The starting design is a 92-residue minibinder that rests its first two helices against a polymerase beta nucleotidyltransferase domain-containing protein from Candidatus Roizmanbacteria.

Target sequence: MIKTSISSVDMSCITNILGKYLDEKRHNAFIFGSVARKNMGRSSDIDIGIEGEALSPQTYFAIKNDFEESNLPYTIDVVQFSRVDERFKKIAKKDIIPLPVSQ

Starting binder: QKLKELADKFKKSFEKFEDSDDEFGQRKFRSLFAEFQYFVRENREEFESIASDSSADNYRAFYIISKDTSGKSRKELEELRESVIKAVLRAD

The two are predicted to dock like this:
Amino acid sequence: MIKTSISSVDMSCITNILGKYLDEKRHNAFIFGSVARKNMGRSSDIDIGIEGEALSPQTYFAIKNDFEESNLPYTIDVVQFSRVDERFKKIAKKDIIPLPVSQ
Amino acid sequence: QKLKELADKFKKSFEKFEDSDDEFGQRKFRSLFAEFQYFVRENREEFESIASDSSADNYRAFYIISKDTSGKSRKELEELRESVIKAVLRAD
């Protein structure tokens, strides 16, 4: 399997989890990295970027825990772009898939 | 107790981090390290007290992490992080 299509059910799960902690007025979320229009290997890793107001360490790990407790068939990495340098942002943002954070 | 719980979560997150030589893997490590720096800064007084009671090396590691780690290699950052996390997890 080479195509990186995420099912609508899995996409809803991702956005529902993010919506518990993020606010569309203060945050922007997106998928980046290998999944954003790239071919995937055996198990798929999804890198989620969050921009805007910084999250506390407690909230950061709450989001990660919710993803780990979900039934998603992916390993989810969460990266706060407020805590990364401009080179990281440049590399990561070459290809992104926007994620709506409020529903 | 909350400090130890978060420190342990960081330790486990770093242990699960794959050793990747590519530029993207290196930058993902530094983003997780930046999250750890924020954690240390948000709890500066507690970390400083713990590190001061631990050892001079642990206090130095705390001080560097709390201020500026630019120019440090990944190995140096790992050593600094380990020193600070060990001090927190071993505190009573």

Binder helix 1 lies along target Gln58, Phe61 and Glu68. Helix 2 runs from a hydrophobic patch around target Phe88 and Ile91, past Asp47 and Asp77, to Tyr60, Arg83 and Pro57. All structures and effects described here are computational predictions, not measurements. Each round makes substitutions in the template, the best binder so far, and is compared with it.

Round 1 changes serine 31 to glutamine and phenylalanine 39 to tyrosine, and the variant underperforms in silico. In the template, Ser31 grazes target Val79 and Val84, while Phe39 rests on target Pro57. The variant cannot be placed reliably, so the cause is unclear.

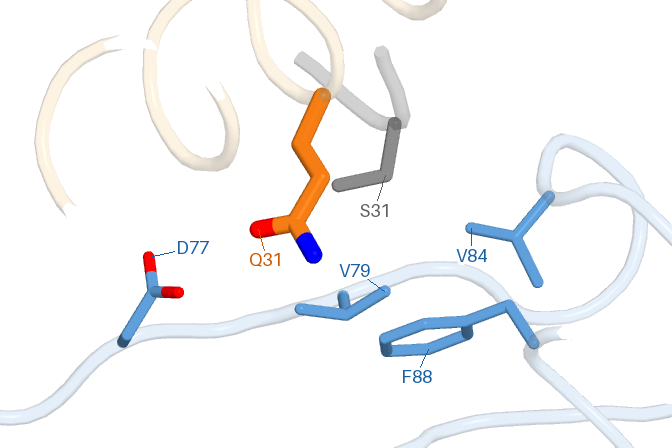
Serine 31 to glutamine near target Asp77, Val79, Val84 and Phe88, with the old side chain gray, the new one orange and target residues blue. In every panel, a dashed line is a polar contact in that particular model; the text goes by what most predictions agree on, which may be fewer bonds.

Round 2, leucine 6 to lysine with phenylalanine 10 to isoleucine, is predicted to be strongly deleterious. The original residues cover target Gln58 and Phe61, respectively. No dependable binding mode emerges, but added charge and a lost ring may disrupt this packing.

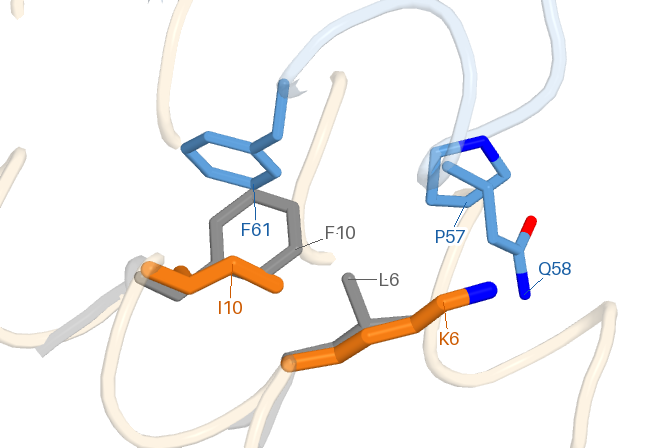
Leucine 6 to lysine and phenylalanine 10 to isoleucine, overlaid on the template pose, with target Pro57, Gln58 and Phe61.

In round 3, leucine 6 to phenylalanine and glutamate 35 to arginine make the modelled interaction much weaker. Glu35 hydrogen-bonds to target Gln80 and forms a salt bridge with target Arg83. An arginine could repel Arg83 instead, although the variant's placement is uncertain.

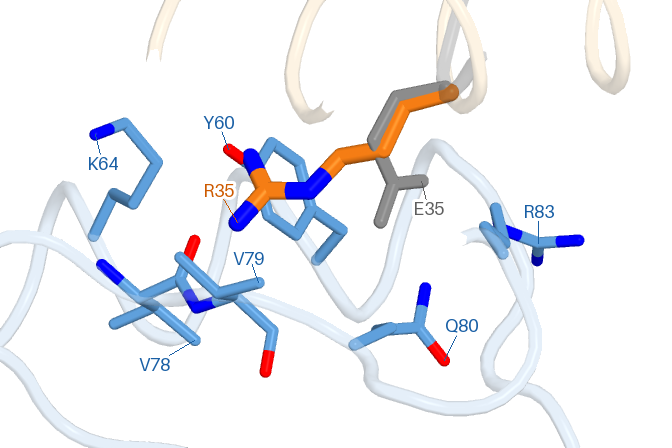
Glutamate 35 to arginine, overlaid on the template pose, with target Tyr60, Gln80 and Arg83.

Round 4 changes phenylalanine 24 to methionine and arginine 27 to histidine; the variant outperforms in silico and becomes the template. Phe24 touches target Phe32, Gly33, Ile91 and Ala92, whereas flexible Met24 settles against Phe32 and Phe88. His27 keeps the packing on target Arg87 and Phe88, probably while relieving repulsion between the two arginines.

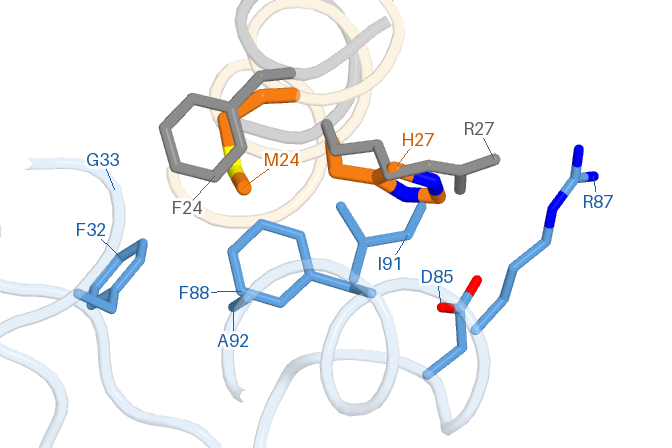
Phenylalanine 24 to methionine and arginine 27 to histidine, with target Phe32, Arg87, Phe88 and Ile91.

Round 5, histidine 27 to glycine with tyrosine 38 to glutamate, is predicted to be beneficial and is carried forward. Gly27 gives up most target contact, while Glu38 keeps the packing on target Pro57 and Arg83 and complements the latter's charge. Binder Phe10, Ser13 and Leu32 newly reach target Pro57, Phe61 and Tyr60, respectively, suggesting that the helices reseat.

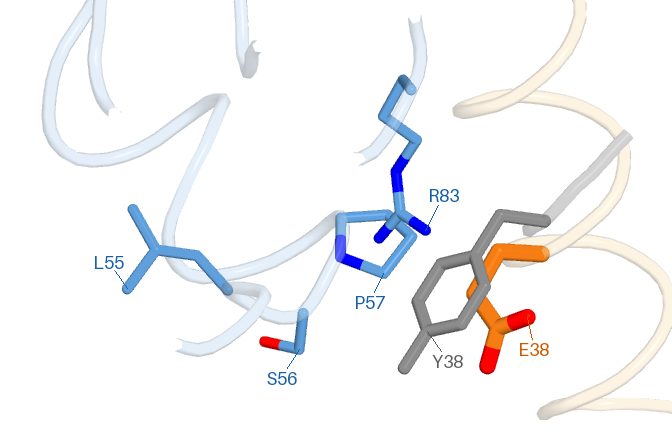
Tyrosine 38 to glutamate, with target Pro57 and Arg83.

With leucine 32 to tyrosine and phenylalanine 39 to asparagine, the round 6 variant is much less likely to bind, by the model. Both substitutions add polarity where nonpolar side chains meet target Tyr60 and Pro57. This may spoil the fit, though no trustworthy complex is obtained.

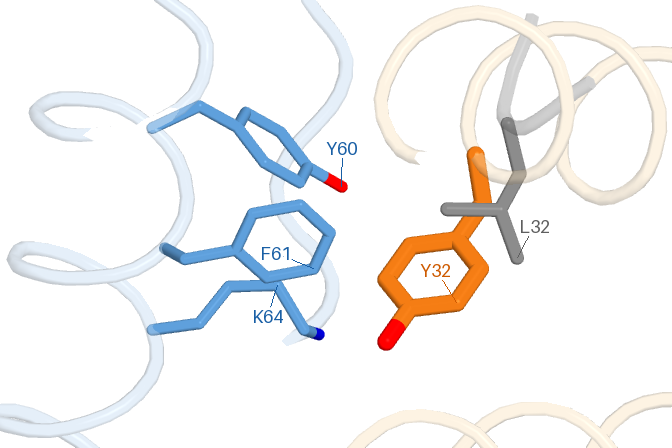
Leucine 32 to tyrosine, with target Tyr60, Phe61 and Lys64.

Round 7 changes serine 13 to alanine and methionine 24 to threonine, and the modelled interaction gets weaker. Ala13 still touches target Phe61. Met24 spans target Phe32, Phe88 and Ala92 in this template, but Thr24 reaches only Phe88 and is probably too short.

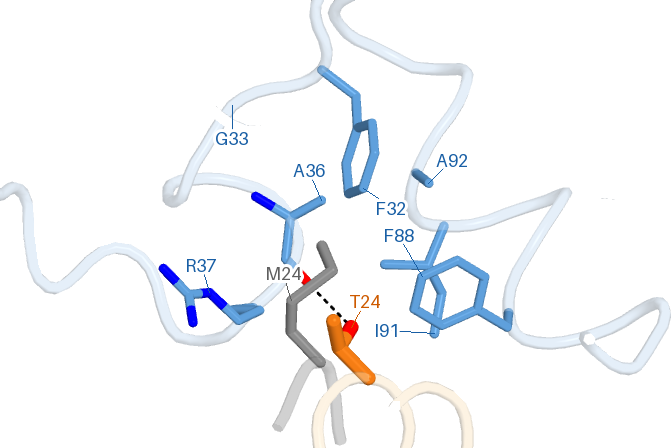
Methionine 24 to threonine, with target Phe32, Phe88 and Ala92.

Round 8, glutamate 23 to proline with glutamate 35 to phenylalanine, underperforms by a wide margin in silico. The substitutions remove the acids paired with target Arg87 and Arg83, and the binder finds no clear orientation. Lost charge pairing or aromatic bulk at position 35 could be responsible.

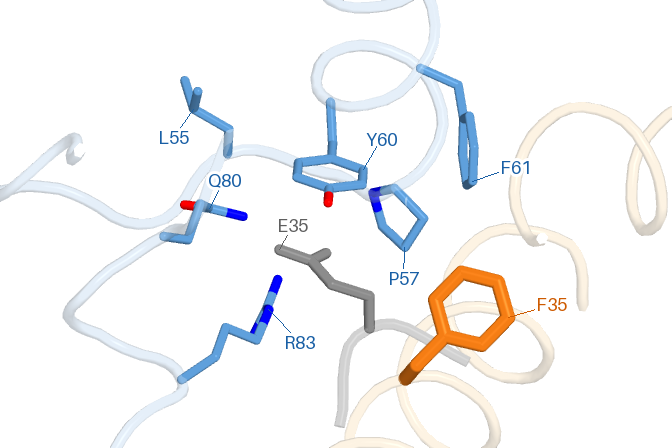
Glutamate 35 to phenylalanine, overlaid on the template pose, with target Pro57, Tyr60 and Arg83.

In round 9, phenylalanine 10 to leucine and serine 13 to leucine are together predicted to be strongly deleterious. Leu10 keeps target Phe61 but loses Pro57, and binder Lys9 leaves Phe61. These losses may outweigh the new contacts, which include Leu13 against target Lys64.

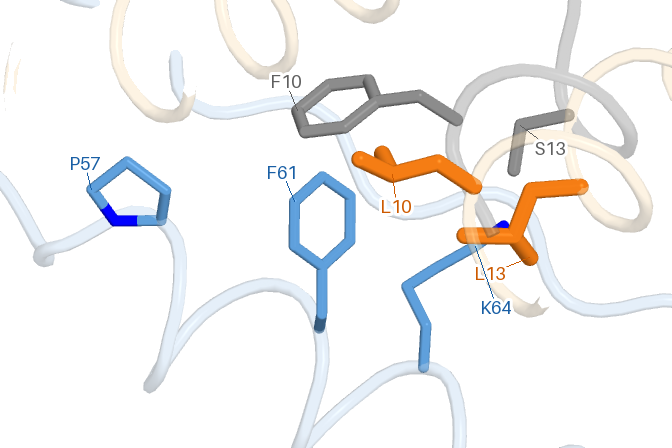
Phenylalanine 10 to leucine and serine 13 to leucine, with target Pro57, Phe61 and Lys64.

Round 10 changes leucine 32 to phenylalanine and glutamate 42 to methionine, and the modelled interaction gets much weaker. Position 42 stays on target Pro57, while Phe32 extends beyond target Tyr60 to Phe61 and Lys64. The ring may displace helix 1: binder Lys9 and Ser13 lose target Phe61, and Phe10 loses Pro57.

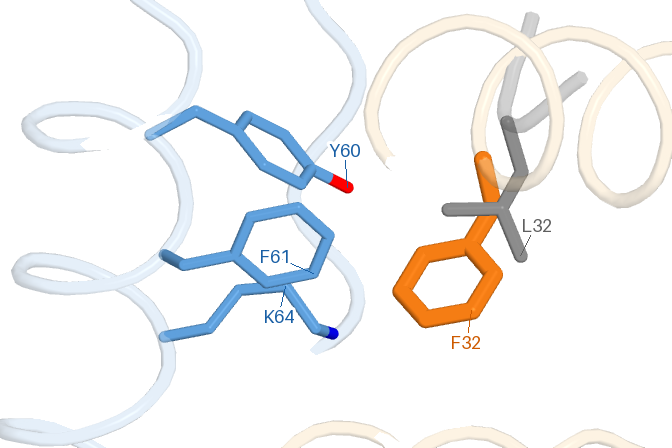
Leucine 32 to phenylalanine, with target Tyr60, Phe61 and Lys64.

With glutamate 35 to leucine and lysine 72 to leucine, the round 11 variant is more likely to bind, by the model, and becomes the template. Leu35 gives up polar bonds to target Gln80 and Arg83 and nestles among Pro57, Tyr60 and Arg83. Binder Glu38 takes over the salt bridge, which plausibly frees position 35 for hydrophobic packing. Loop position 72 has no lasting target contact before or after.

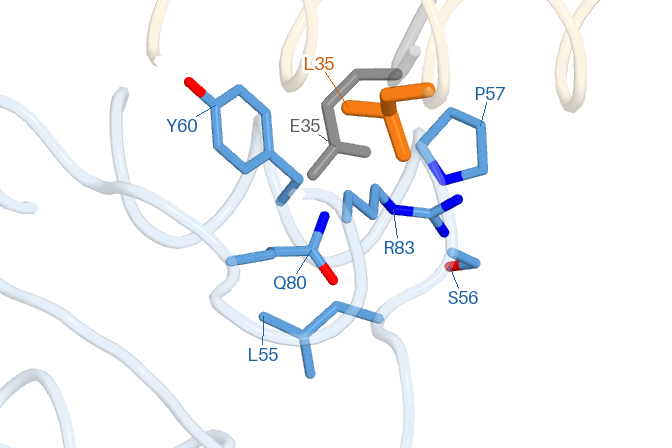
Glutamate 35 to leucine, with target Pro57, Tyr60, Gln80 and Arg83.

Round 12, lysine 16 to phenylalanine with leucine 35 to tyrosine, greatly underperforms in silico. It removes a like charge near target Lys64, yet yields no reliable complex. Tyrosine may be too large for the space between target Pro57, Tyr60 and Arg83.

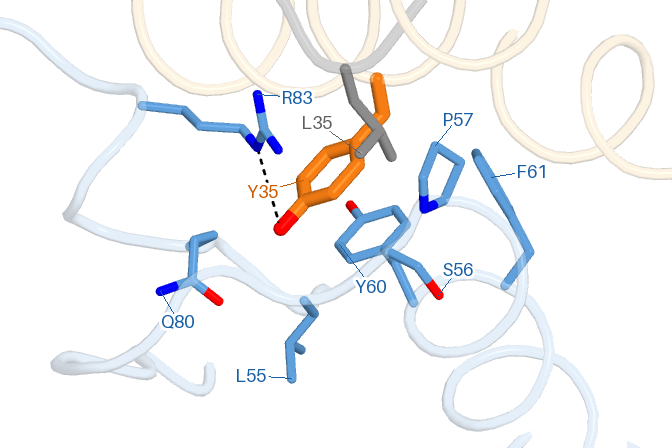
Leucine 35 to tyrosine, with target Pro57, Tyr60 and Arg83.

In round 13, glutamate 23 to tyrosine and serine 31 to alanine make the modelled interaction stronger, and both are kept. Tyr23 still lies against target Arg87 and Ile91, but trades the Arg87 salt bridge for a hydrogen bond to target Asp85 and packing on Phe88. A hydroxyl-bearing ring appears to suit this mixed surface. Ala31, like the serine, touches target Arg83.

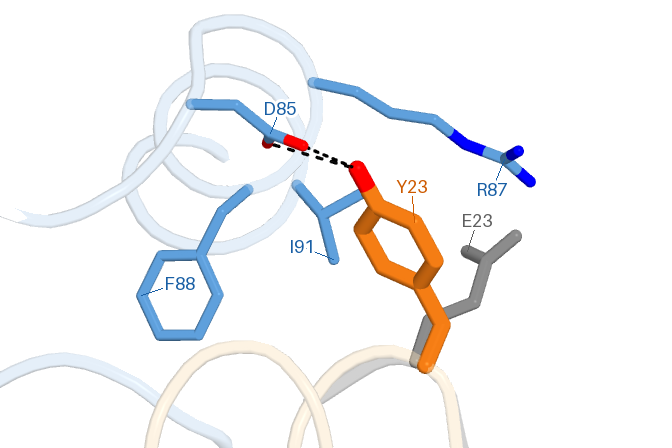
Glutamate 23 to tyrosine, with target Asp85, Arg87, Phe88 and Ile91.

Round 14 changes lysine 2 to isoleucine and leucine 32 to phenylalanine, leaving the design much less likely to bind, by the model. No convincing placement is found. Since Lys2 only brushes target Gln58, suspicion again falls on a ring beside target Tyr60.

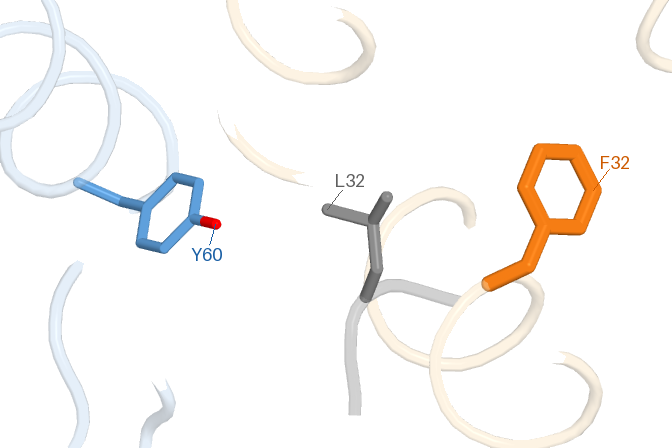
Leucine 32 to phenylalanine, overlaid on the template pose, with target Tyr60.

Round 15, phenylalanine 39 to tryptophan with glutamate 42 to methionine, is predicted to be roughly neutral, so the template stands. Trp39 preserves the contact with target Pro57 and Met42 engages it more fully, but binder Glu38 loses it, perhaps cancelling any gain.

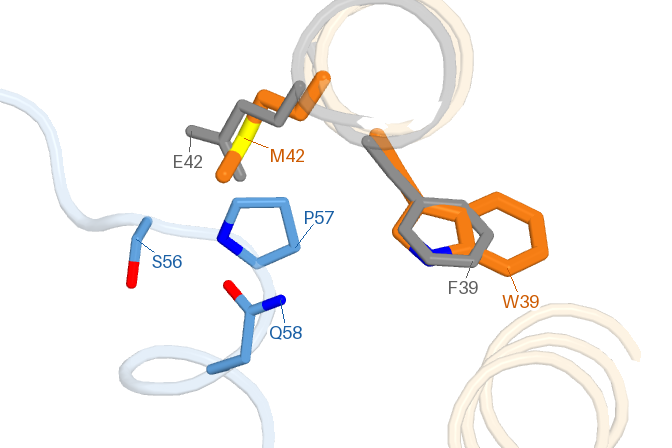
Phenylalanine 39 to tryptophan and glutamate 42 to methionine, with target Ser56, Pro57 and Gln58.

In round 16, alanine 34 to glutamate and phenylalanine 39 to proline make the modelled interaction far weaker. The original residues sit against target Arg83 and Pro57, respectively. The new arrangement is uncertain, but proline removes an aromatic face and probably distorts helix 2.

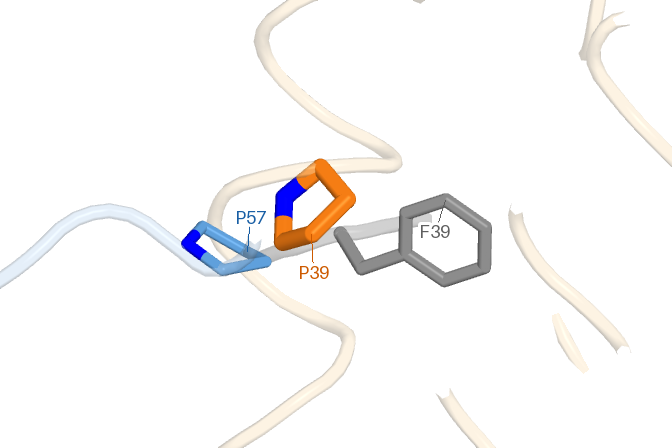
Phenylalanine 39 to proline, overlaid on the template pose, with target Pro57.

Round 17, serine 13 to glutamate with lysine 86 to glutamate, outperforms in silico and is retained. Glu13 keeps the contact with target Phe61 and adds a hydrogen bond to Tyr60 and a salt bridge with Lys64. These apparently outweigh its proximity to target Glu68 and Asp77. Position 86, in helix 4, remains off the interface.

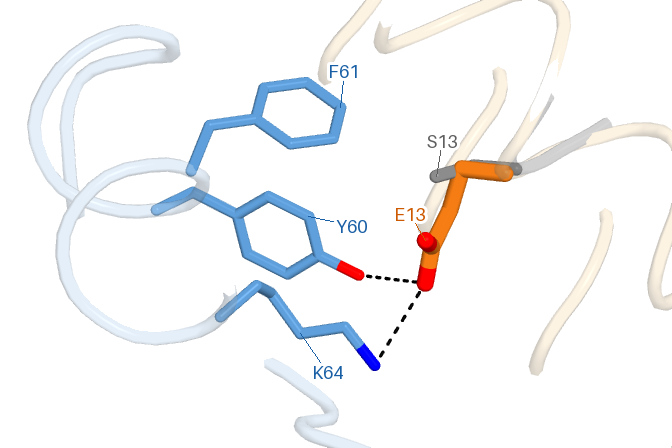
Serine 13 to glutamate, with target Tyr60, Phe61 and Lys64.

The best design combines the substitutions of rounds 4, 5, 11, 13 and 17. Its interface is confidently predicted, and by the model it is far more likely to bind than the starting design.

Final binder: QKLKELADKFKKEFEKFEDSDDYMGQGKFRALFALFQEFVRENREEFESIASDSSADNYRAFYIISKDTSGLSRKELEELRESVIEAVLRAD

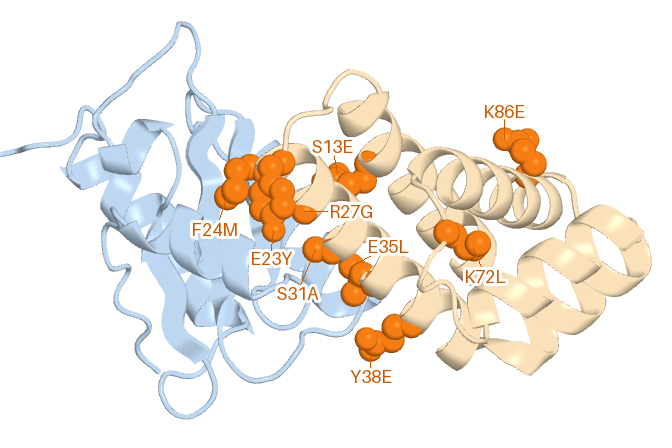
The final complex, with the target pale blue, the binder pale orange and side chains that differ from the start as orange spheres.

Because substitutions come in pairs, preferences at single positions are inferences. Around target Pro57, Tyr60 and Phe61, the predictions favor hydrophobic cover from binder Leu6, Phe10, Leu32, Leu35 and Phe39, with tryptophan tolerated at 39. At the target's Phe88 patch they favor Tyr23 and a long, flexible Met24, with small, uncharged residues nearby at 27 and 31. They also favor matched charges: binder Glu13 with target Lys64, Lys16 with Glu68, Glu38 with Arg83, and the unvaried Lys28 with Asp47 and Asp77. They argue against aromatic rings at binder positions 32 and 35, arginine at 27 or 35, smaller aliphatic residues at 10, threonine at 24, and asparagine or proline at 39.